User: The target is methyl-CoM reductase subunit C from Methanobacteriaceae: MYKILLFSGGLYKYDLLVEHVDDVGGLIIQKDSLQISRNTSFLREEIKVLLIIPSNEISSVRSLAKEIKGEIEELELEEPIREKLLKSLKIYDILSKSNSWLNKESIENRIDEEEELTSNINAKKKDDIPKVEECLELMSTLEIVQRRQKNNEFEYCIVLEEKK
The starting antibody Fv is: VH: QVQLVQSGAEVKKPGSSVKVSCKASGYGFSFLSMNWVRQAPGQGLEWMGRVYPLFGTTDYAEKFKKRVTITADKSTSTAYMELSSLRSEDTAVYYCARERRSDNALGYWGQGTLVTVSS VL: EIVLTQSPDFQSVTPKEKVTITCSANSAILYIYWYQQKPDQSPKLWVHGTSNRASGVPSRFSGSGSGTDFTLTINSLEAEDAATYYCHHNSINTSTFGGGTKVEIK

Backbone model:
């Protein structure tokens, strides 16, 4: 099970957060920077970082955030948004493991295959499950996947360039 | 800190089996695949297979598919690689390796286990 | 099935000189990974996502490439860089290493 966290802080030892998130099997979804300058040449850059962290590692992430002069907030998202982000994580895993560009249908097929292998298929609610297209739109907006058009069809892969 | 600690060196006879363990700590064991890679003396790295501990699903390299069994015990956070019908060419160092969450590169490696197959 | 062919197999290079290691795939792939291995040690992730240096890897190392052709470059060889370097492709169906490139100090 995963939790969605928001880190707020500066760039002071931020590389330690990146390393620890990877160590514990988490993911950095988004990093936003806001440069604060009030007419001085010495400024402080503030960042907001959206993290997905295994539930049993929340305390270790919180402790590290404090060490690097940042703060952790656990985000309590409304269920439709939370479910979309968690399904987006599943799509991210599929794209990451494929090491190739995939279209929506290929992603959908792999989700269906994984659900057959892993679980109880009593969930008959097609309309209650966030659509893959909606998740891909969110992930593209968050810049954790990239999109290209080929033969009038969109294809997706993960963004591998580290965000600075 | 992520640590992968493997079982000790083994000497085996041709035709027997070996089971190497890899104890993981410092991360959520169930969420990331554990890979097995071997290296014969003076040779390159050779991927053998992996296990996804959450449900125990596996991928095997074609070369090893009929002789290798890779398993995971979530309760002890330990992965195992068992290679049967050993031959002298199976003499190698066997590594476990965990992938990175973000891009599946093999970021974390065990210390290696030497398996010597000789009569 | 992806096959990775590294070149050269072996390279003896004068200190401070440039080292170029190539990795060629038999069909197009998105990502390549590089590992450094010293004698009697486990491999270490060196470059991931084709061009991203792993933590602690000196800036003299750079990775590049796309499609079927990928390169690891050491722009000024240091003594501690003497090692064997492996390229690697990893996907849901397959995982494969190149044959390795041993780099020595001349």
């Amino acid at each position: 099970m995963y939790k969605i966290l928001l880190f707020s802080g500066g760039l002071y030892k931020y590389d330690l957060l990146v390393e620890h998130v990877d160590d514990v099997g988490g993911l950095i979804i988004q990093k936003d920077s806001l440069q604060i300058s009030r007419n001085t040449s010495f400024l402080r850059e503030e960042i907001k970082v959206l993290l997905i962290i295994p539930s049993n590692e929340i305390s270790s992430v919180r402790s590290l955030a404090k060490e690097i002069k940042g703060e952790i907030e656990e985000l309590e998202l409304e269920e439709p948004i939370r479910e979309k982000l968690l399904k987006s994580l599943k799509i991210y895993d599929i794209l990451s493991k494929s090491n190739s560009w995939l279209n929506k249908e290929s992603i959908e097929n792999r989700i269906d295959e994984e659900e057959e292998l892993t679980s109880n298929i009593n969930a008959k609610k097609k309309d209650d499950i966030p659509k893959v297209e909606e998740c891909l739109e969110l992930m593209s907006t968050l810049e954790i996947v990239q999109r290209r058009q080929k033969n009038n069809e969109f294809e997706y892969c993960i963004v591998l360039e580290e965000k600075k | 800190q992520v640590q992968l600690v493997q079982s000790g060196a083994e000497v085996k006879k041709p035709g027997s089996s070996v089971k190497v363990s890899c104890k993981a700590s410092g991360y959520g064991f169930s969420f990331l695949s554990m890979n097995w890679v071997r290296q014969a003396p003076g040779q390159g790295l050779e991927w053998m297979g992996r296990v996804y501990p959450l449900f125990g699903t596996t991928d095997y390299a074609e070369k090893f598919k009929k002789r290798v069994t890779i398993t995971a015990d979530k309760s002890t956070s330990t992965a195992y690689m068992e290679l049967s019908s050993l031959r002298s060419e199976d003499t190698a160092v066997y590594y476990c390796a965990r992938e990175r969450r973000s891009d599946n590169a093999l970021g974390y490696w065990g210390q290696g286990t030497l398996v010597t197959v000789s009569s | 099935e992806i096959v990775l062919t590294q070149s050269p197999d072996f390279q003896s290079v004068t200190p401070k000189e440039k080292v170029t290691i190539t990795c060629s795939a038999n069909s197009a792939i998105l990502y390549i990974y590089w590992y450094q291995q010293k004698p009697d040690q486990s491999p270490k992730l060196w470059v991931h996502g084709t061009s991203n240096r792993a933590s602690g890897v000196p800036s003299r190392f750079s990775g590049s490439g796309s499609g079927t052709d990928f390169t690891l470059t050491i722009n000024s060889l240091e003594a501690e860089d003497a090692a064997t370097y492996y390229c690697h492709h990893n996907s849901i169906n397959t995982s494969t290493f190149g044959g390795g490139t041993k780099v020595e100090i001349k």
Where do they meet?

Model: Heavy-chain loops cover the target's acidic helix around Asp22 and Asp23 and reach Asp93 and Ser96. Light-chain loops meet target Lys97, Asn99 and the stretch around Leu160. Numbering is sequential along each chain. All structures and binding effects here are a model's estimates, not measurements.

User: What happens with isoleucine in place of heavy-chain Asp103, arginine in place of light-chain Tyr31 and leucine in place of light-chain Ile92?

Model: Predicted affinity falls. The original residues lie against target Leu160, Asn99 and Lys97. The variant cannot be placed reliably, and no single swap can be blamed. The starting design remains the template.

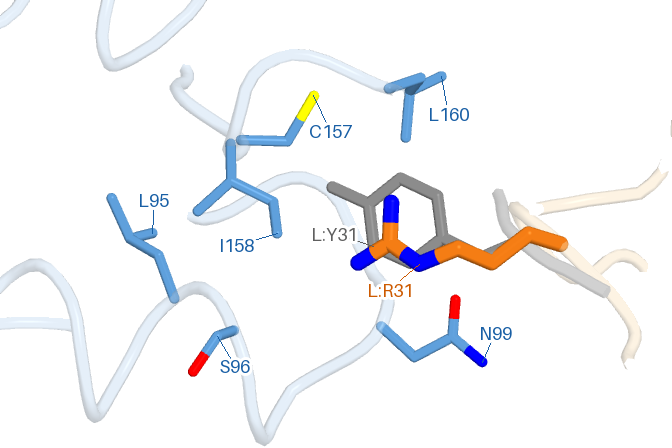
Arginine replacing light-chain Tyr31 near target Asn99 and Leu160, with old side chains gray, new ones orange and target residues blue. Only one of the repeated predictions is pictured each time, with dashes for its possible hydrogen bonds; the discussion ignores those that don't recur across predictions.

User: And tyrosine in place of light-chain Ser91?

Model: This is predicted to be very damaging. Serine only grazes target Lys97, Ser98 and Asn99. A large ring may not fit there, though the variant's position is too uncertain to confirm that.

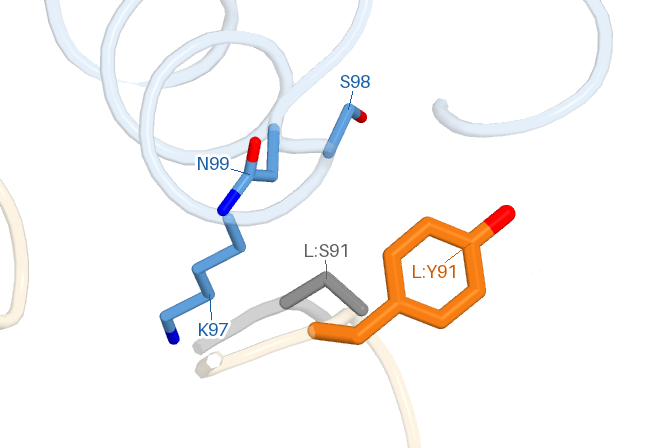
Tyrosine replacing light-chain Ser91 beside target Lys97, Ser98 and Asn99.

User: Asparagine in place of heavy-chain Arg101?

Model: Predicted affinity falls sharply. Arginine lies over target Gly25 and Gly26, hydrogen-bonds to the Gly25 backbone and forms a salt bridge with Asp93. Asparagine, which yields no dependable pose, presumably lacks the necessary reach and charge.

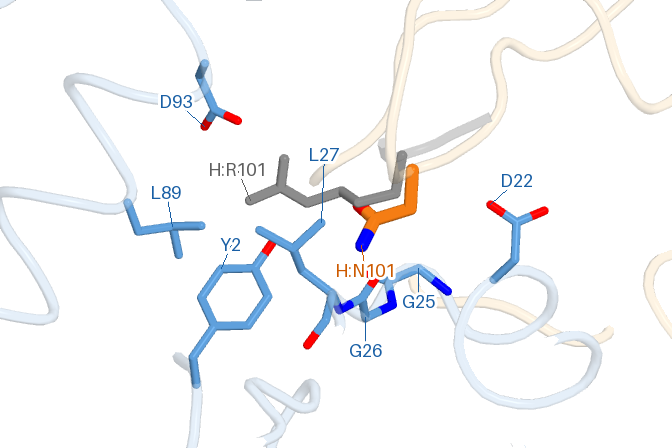
Asparagine replacing heavy-chain Arg101, overlaid on the template's pose near target Gly25 and Asp93.

User: How about glutamine in place of heavy-chain Arg100, alanine in place of light-chain Leu30 and arginine in place of light-chain Gly49?

Model: The trio underperforms badly in silico, with no trustworthy pose. It removes the charge paired with target Asp22, trims a side chain resting on target Trp101 and Cys157, and adds bulk near target Leu160. Any of these could matter.

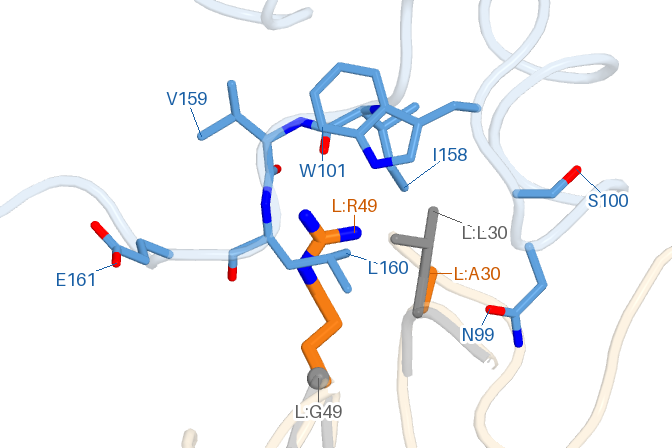
Alanine replacing light-chain Leu30 and arginine replacing light-chain Gly49, overlaid on the template's pose near target Trp101 and Leu160.

User: What about methionine in place of heavy-chain Arg101?

Model: It is predicted to be very harmful, and its placement is unresolved. Methionine is long but cannot form a salt bridge with target Asp93, suggesting that length alone is insufficient.

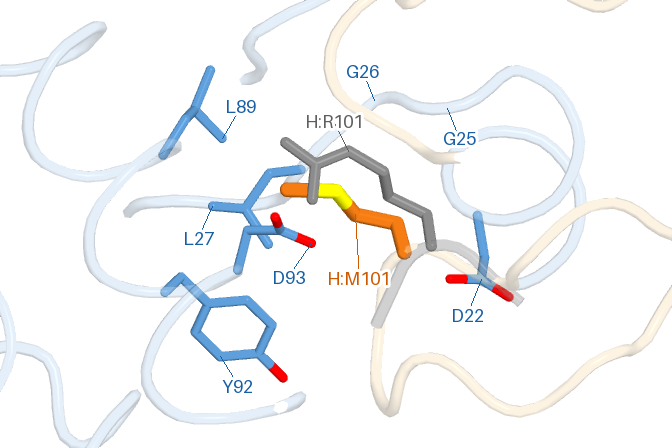
Methionine replacing heavy-chain Arg101 near target Gly25 and Asp93.

User: Aspartate in place of heavy-chain Asn104, with glutamate in place of both heavy-chain Tyr108 and light-chain Ser91?

Model: Predicted affinity falls steeply. The asparagine hydrogen-bonds to target Ser96, and the tyrosine to target Asp22 and Asp23. Glutamate beside those acids could be repelled, but without a credible pose the cause stays open.

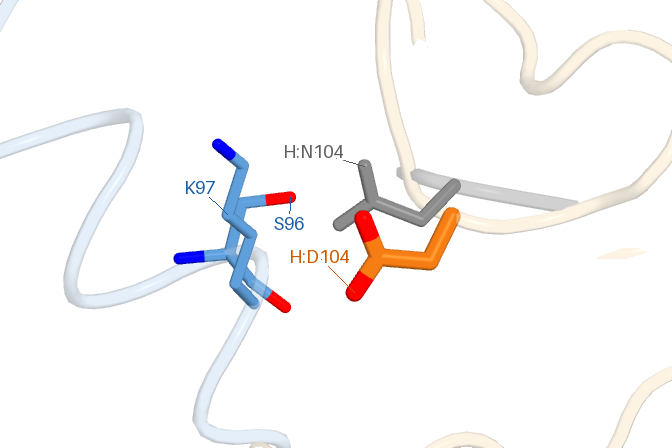
Aspartate replacing heavy-chain Asn104, overlaid on the template's pose near target Ser96 and Lys97.

User: And arginine in place of both heavy-chain Tyr108 and light-chain Tyr31, with glutamate in place of light-chain His89?

Model: This step strongly outperforms the template in silico and replaces it. Heavy-chain Arg108 trades tyrosine's hydrogen bonds for salt bridges with target Glu19 and Asp23. Light-chain Arg31 gives up target Ile158 but bonds to the backbone of target Ser96 and Ser98, while light-chain Glu89 retains a hydrogen bond to target Asn99. Heavy-chain Tyr27 also gains packing against target His20, Glu57 and Ser60.

Matching the acidic helix's charge is a plausible explanation, but no swap is isolated, and light-chain Arg31 also appears in the weaker first step.

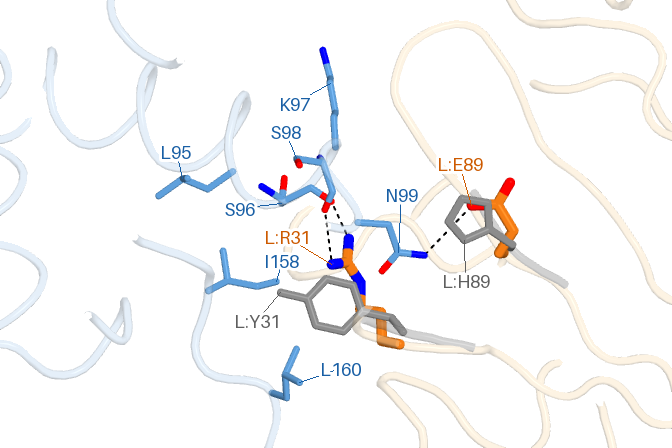
Arginine replacing light-chain Tyr31 and glutamate replacing light-chain His89 near target Ser96, Ser98 and Asn99.

User: Aspartate in place of heavy-chain Ser33?

Model: Predicted affinity rises, and the swap joins the template. Serine has no lasting contact, whereas aspartate forms a salt bridge with target Lys97. That lysine also sits near heavy-chain Arg50, so the added acid may ease repulsion between them.

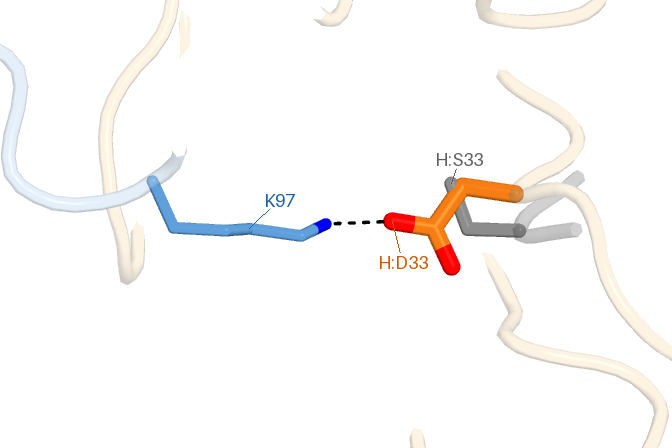
Aspartate replacing heavy-chain Ser33 beside target Lys97.

User: What about lysine in place of heavy-chain Arg98, tryptophan in place of light-chain Leu30 and glycine in place of light-chain Asn90?

Model: Together they are predicted to be highly damaging. Lysine keeps the salt bridge with target Asp23, tryptophan covers much the same patch as leucine, and glycine, like asparagine, hardly meets the target. Heavy-chain Tyr27 loses packing on target His20 and Glu57, but the contacts do not clearly explain so large a drop.

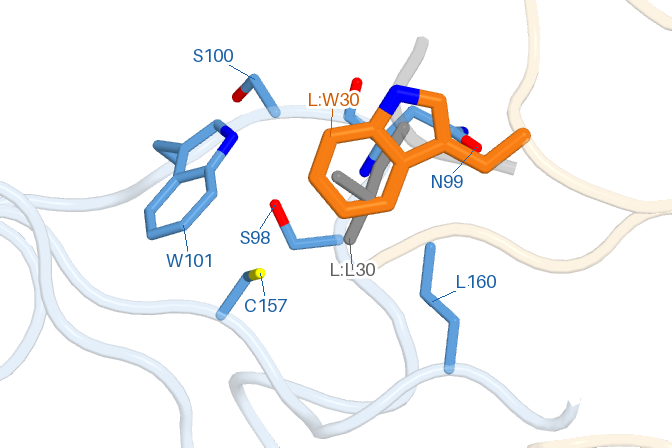
Tryptophan replacing light-chain Leu30 near target Asn99, Trp101 and Cys157.

User: Glycine in place of heavy-chain Leu32?

Model: The swap is predicted to be tolerated, with no real change, so the template stands. Leucine's packing on target Gly25 disappears, while heavy-chain Arg101 picks up target Tyr2 and Leu89. The leucine contact seems dispensable, or is offset by such adjustments.

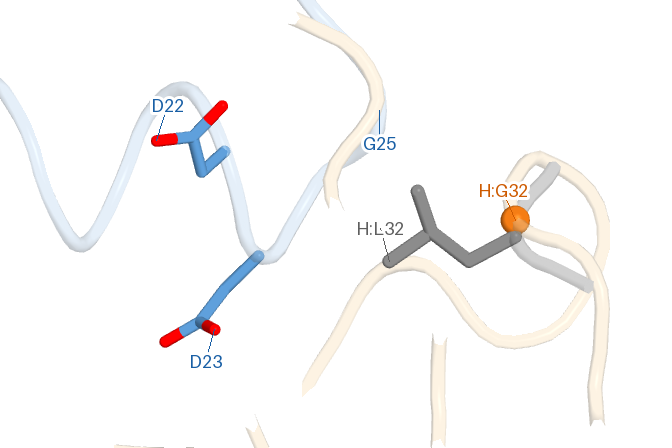
Glycine replacing heavy-chain Leu32 near target Asp23 and Gly25.

User: Serine in place of both heavy-chain Leu32 and light-chain Asn52, with leucine in place of heavy-chain Asp103?

Model: Predicted affinity falls a long way. The antibody shifts, and none of the new residues makes firm contact. Light-chain Asn52 loses its hydrogen bonds to the backbone of target Leu160 and Glu162, a possible cause that cannot be separated from the heavy-chain swaps.

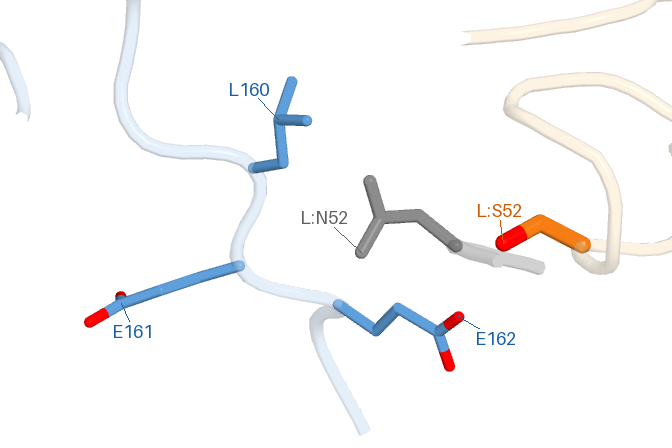
Serine replacing light-chain Asn52 near target Leu160, Glu161 and Glu162.

User: Threonine in place of heavy-chain Arg100?

Model: It underperforms in silico. In this template, arginine rests on target Asp22 and forms a salt bridge with target Glu162. Threonine only brushes Asp22 and loses the bridge, suggesting that a long, positive side chain suits this gap.

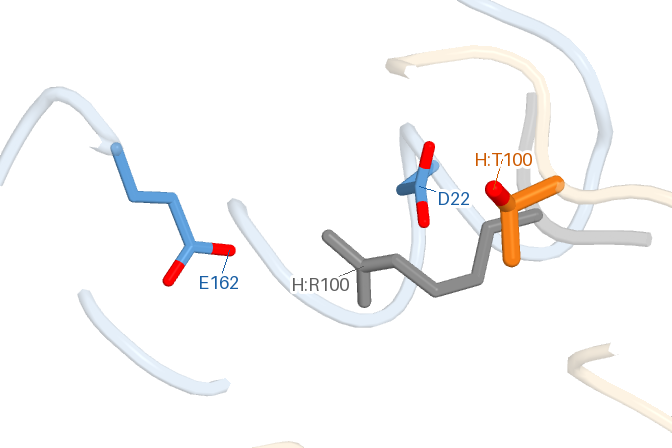
Threonine replacing heavy-chain Arg100 near target Asp22 and Glu162.

User: How about glycine in place of heavy-chain Arg50, arginine in place of light-chain Leu30 and glutamine in place of light-chain Glu89?

Model: The combination is predicted to be very harmful. Glycine removes a like charge near target Lys97, but the new arginine loses leucine's packing on target Trp101, and glutamine loses the hydrogen bond to target Asn99. Those losses may outweigh any relief, or heavy-chain Arg50 may support the antibody's own loops.

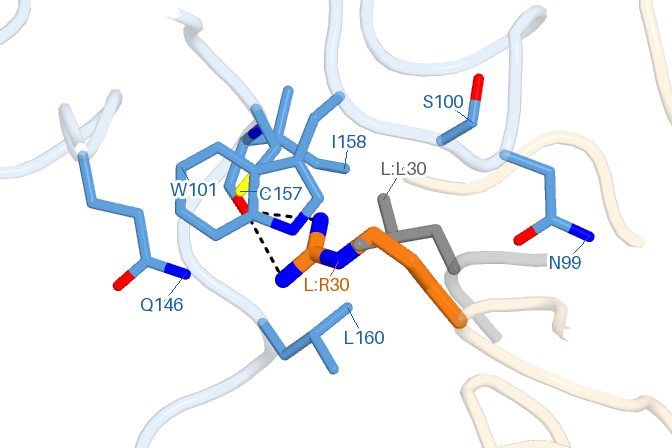
Arginine replacing light-chain Leu30 near target Asn99, Trp101 and Ile158.

User: Lysine in place of heavy-chain Arg101, with tyrosine in place of both heavy-chain Asp103 and light-chain Ile92?

Model: Predicted affinity falls. Lysine preserves the salt bridge with target Asp93 but not the hydrogen bond to target Gly25. Light-chain Tyr92 still holds target Lys97. Heavy-chain Tyr103 adds packing on target Ile158, Leu160 and Glu162, yet heavy-chain Ser102 and Asn104 lose their bonds to target Tyr92 and Ser96.

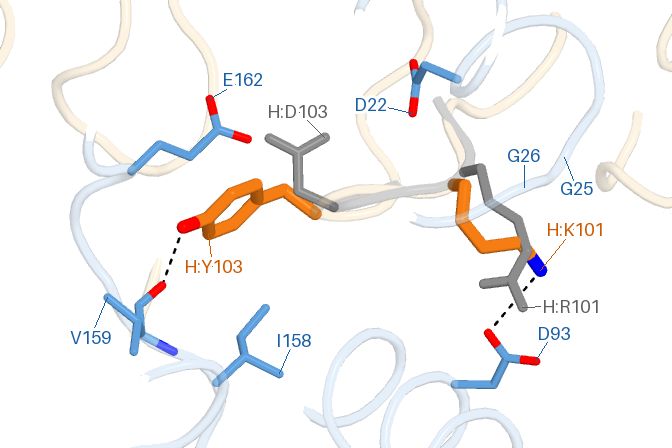
Lysine replacing heavy-chain Arg101 and tyrosine replacing heavy-chain Asp103 near target Asp93 and Ile158.

User: And tyrosine in place of heavy-chain Asp103 alone?

Model: It underperforms severely in silico. Aspartate merely skims target Ser96, while tyrosine packs on target Ile158 and Leu160 and bonds to the Val159 backbone. However, heavy-chain Ser102 again loses target Tyr92, and light-chain Leu30 loses target Leu160. The ring may disturb its neighbors more than its own contacts repay. The previous step's milder fall hints that its other swaps partly compensate.

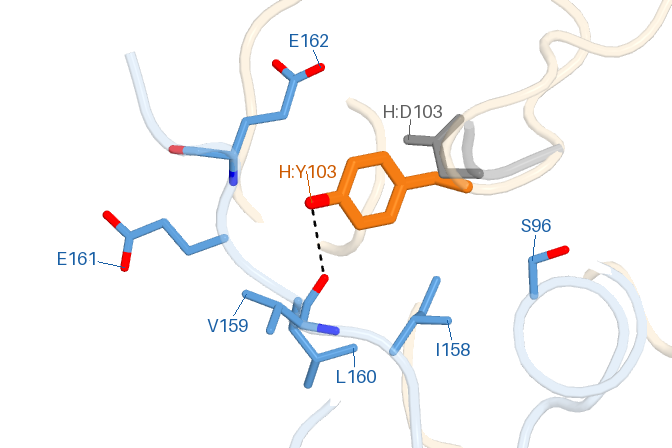
Tyrosine replacing heavy-chain Asp103 near target Ile158, Val159 and Leu160.

User: Which design comes out best?

Model: The template carrying heavy-chain Asp33 and Arg108 with light-chain Arg31 and Glu89. It has a confidently modelled interface and far outperforms the start in silico: VH: QVQLVQSGAEVKKPGSSVKVSCKASGYGFSFLDMNWVRQAPGQGLEWMGRVYPLFGTTDYAEKFKKRVTITADKSTSTAYMELSSLRSEDTAVYYCARERRSDNALGRWGQGTLVTVSS VL: EIVLTQSPDFQSVTPKEKVTITCSANSAILRIYWYQQKPDQSPKLWVHGTSNRASGVPSRFSGSGSGTDFTLTINSLEAEDAATYYCHENSINTSTFGGGTKVEIK

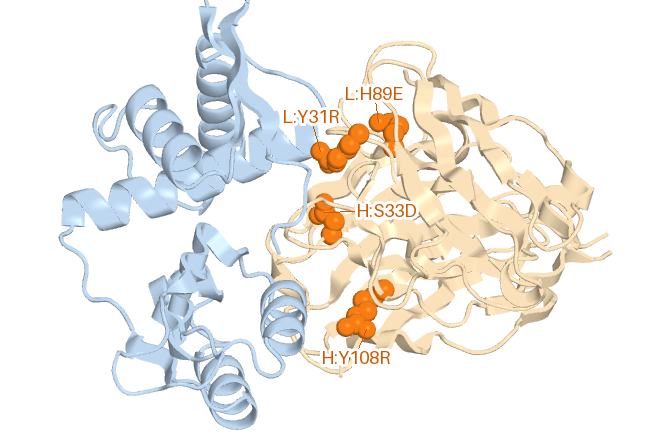
The final complex, with the target pale blue, the antibody pale orange and side chains that differ from the start as orange spheres.

User: What does this target want from a binder?

Model: The predictions favor charges matched to each patch. Heavy-chain arginines 98, 100, 101 and 108 meet target Glu19, Asp22, Asp23, Asp93 and Glu162, while heavy-chain Asp33 and Glu99 pair with target Lys97. Single swaps support heavy-chain Arg100, Arg101 and Asp33 most directly.

With less certainty, they favor hydrogen-bonding partners for target Asn99 at light-chain 31 and 89, leucine at light-chain 30 against target Trp101, and asparagine at light-chain 52 along the target backbone. Heavy-chain Tyr27 and Phe31 supply aromatic packing, and heavy-chain 32 tolerates glycine.

They disfavor neutral replacements for heavy-chain Arg100 or Arg101, and tyrosine at light-chain 91 or heavy-chain 103, where a residue that scarcely contacts the target is not necessarily an invitation to add bulk.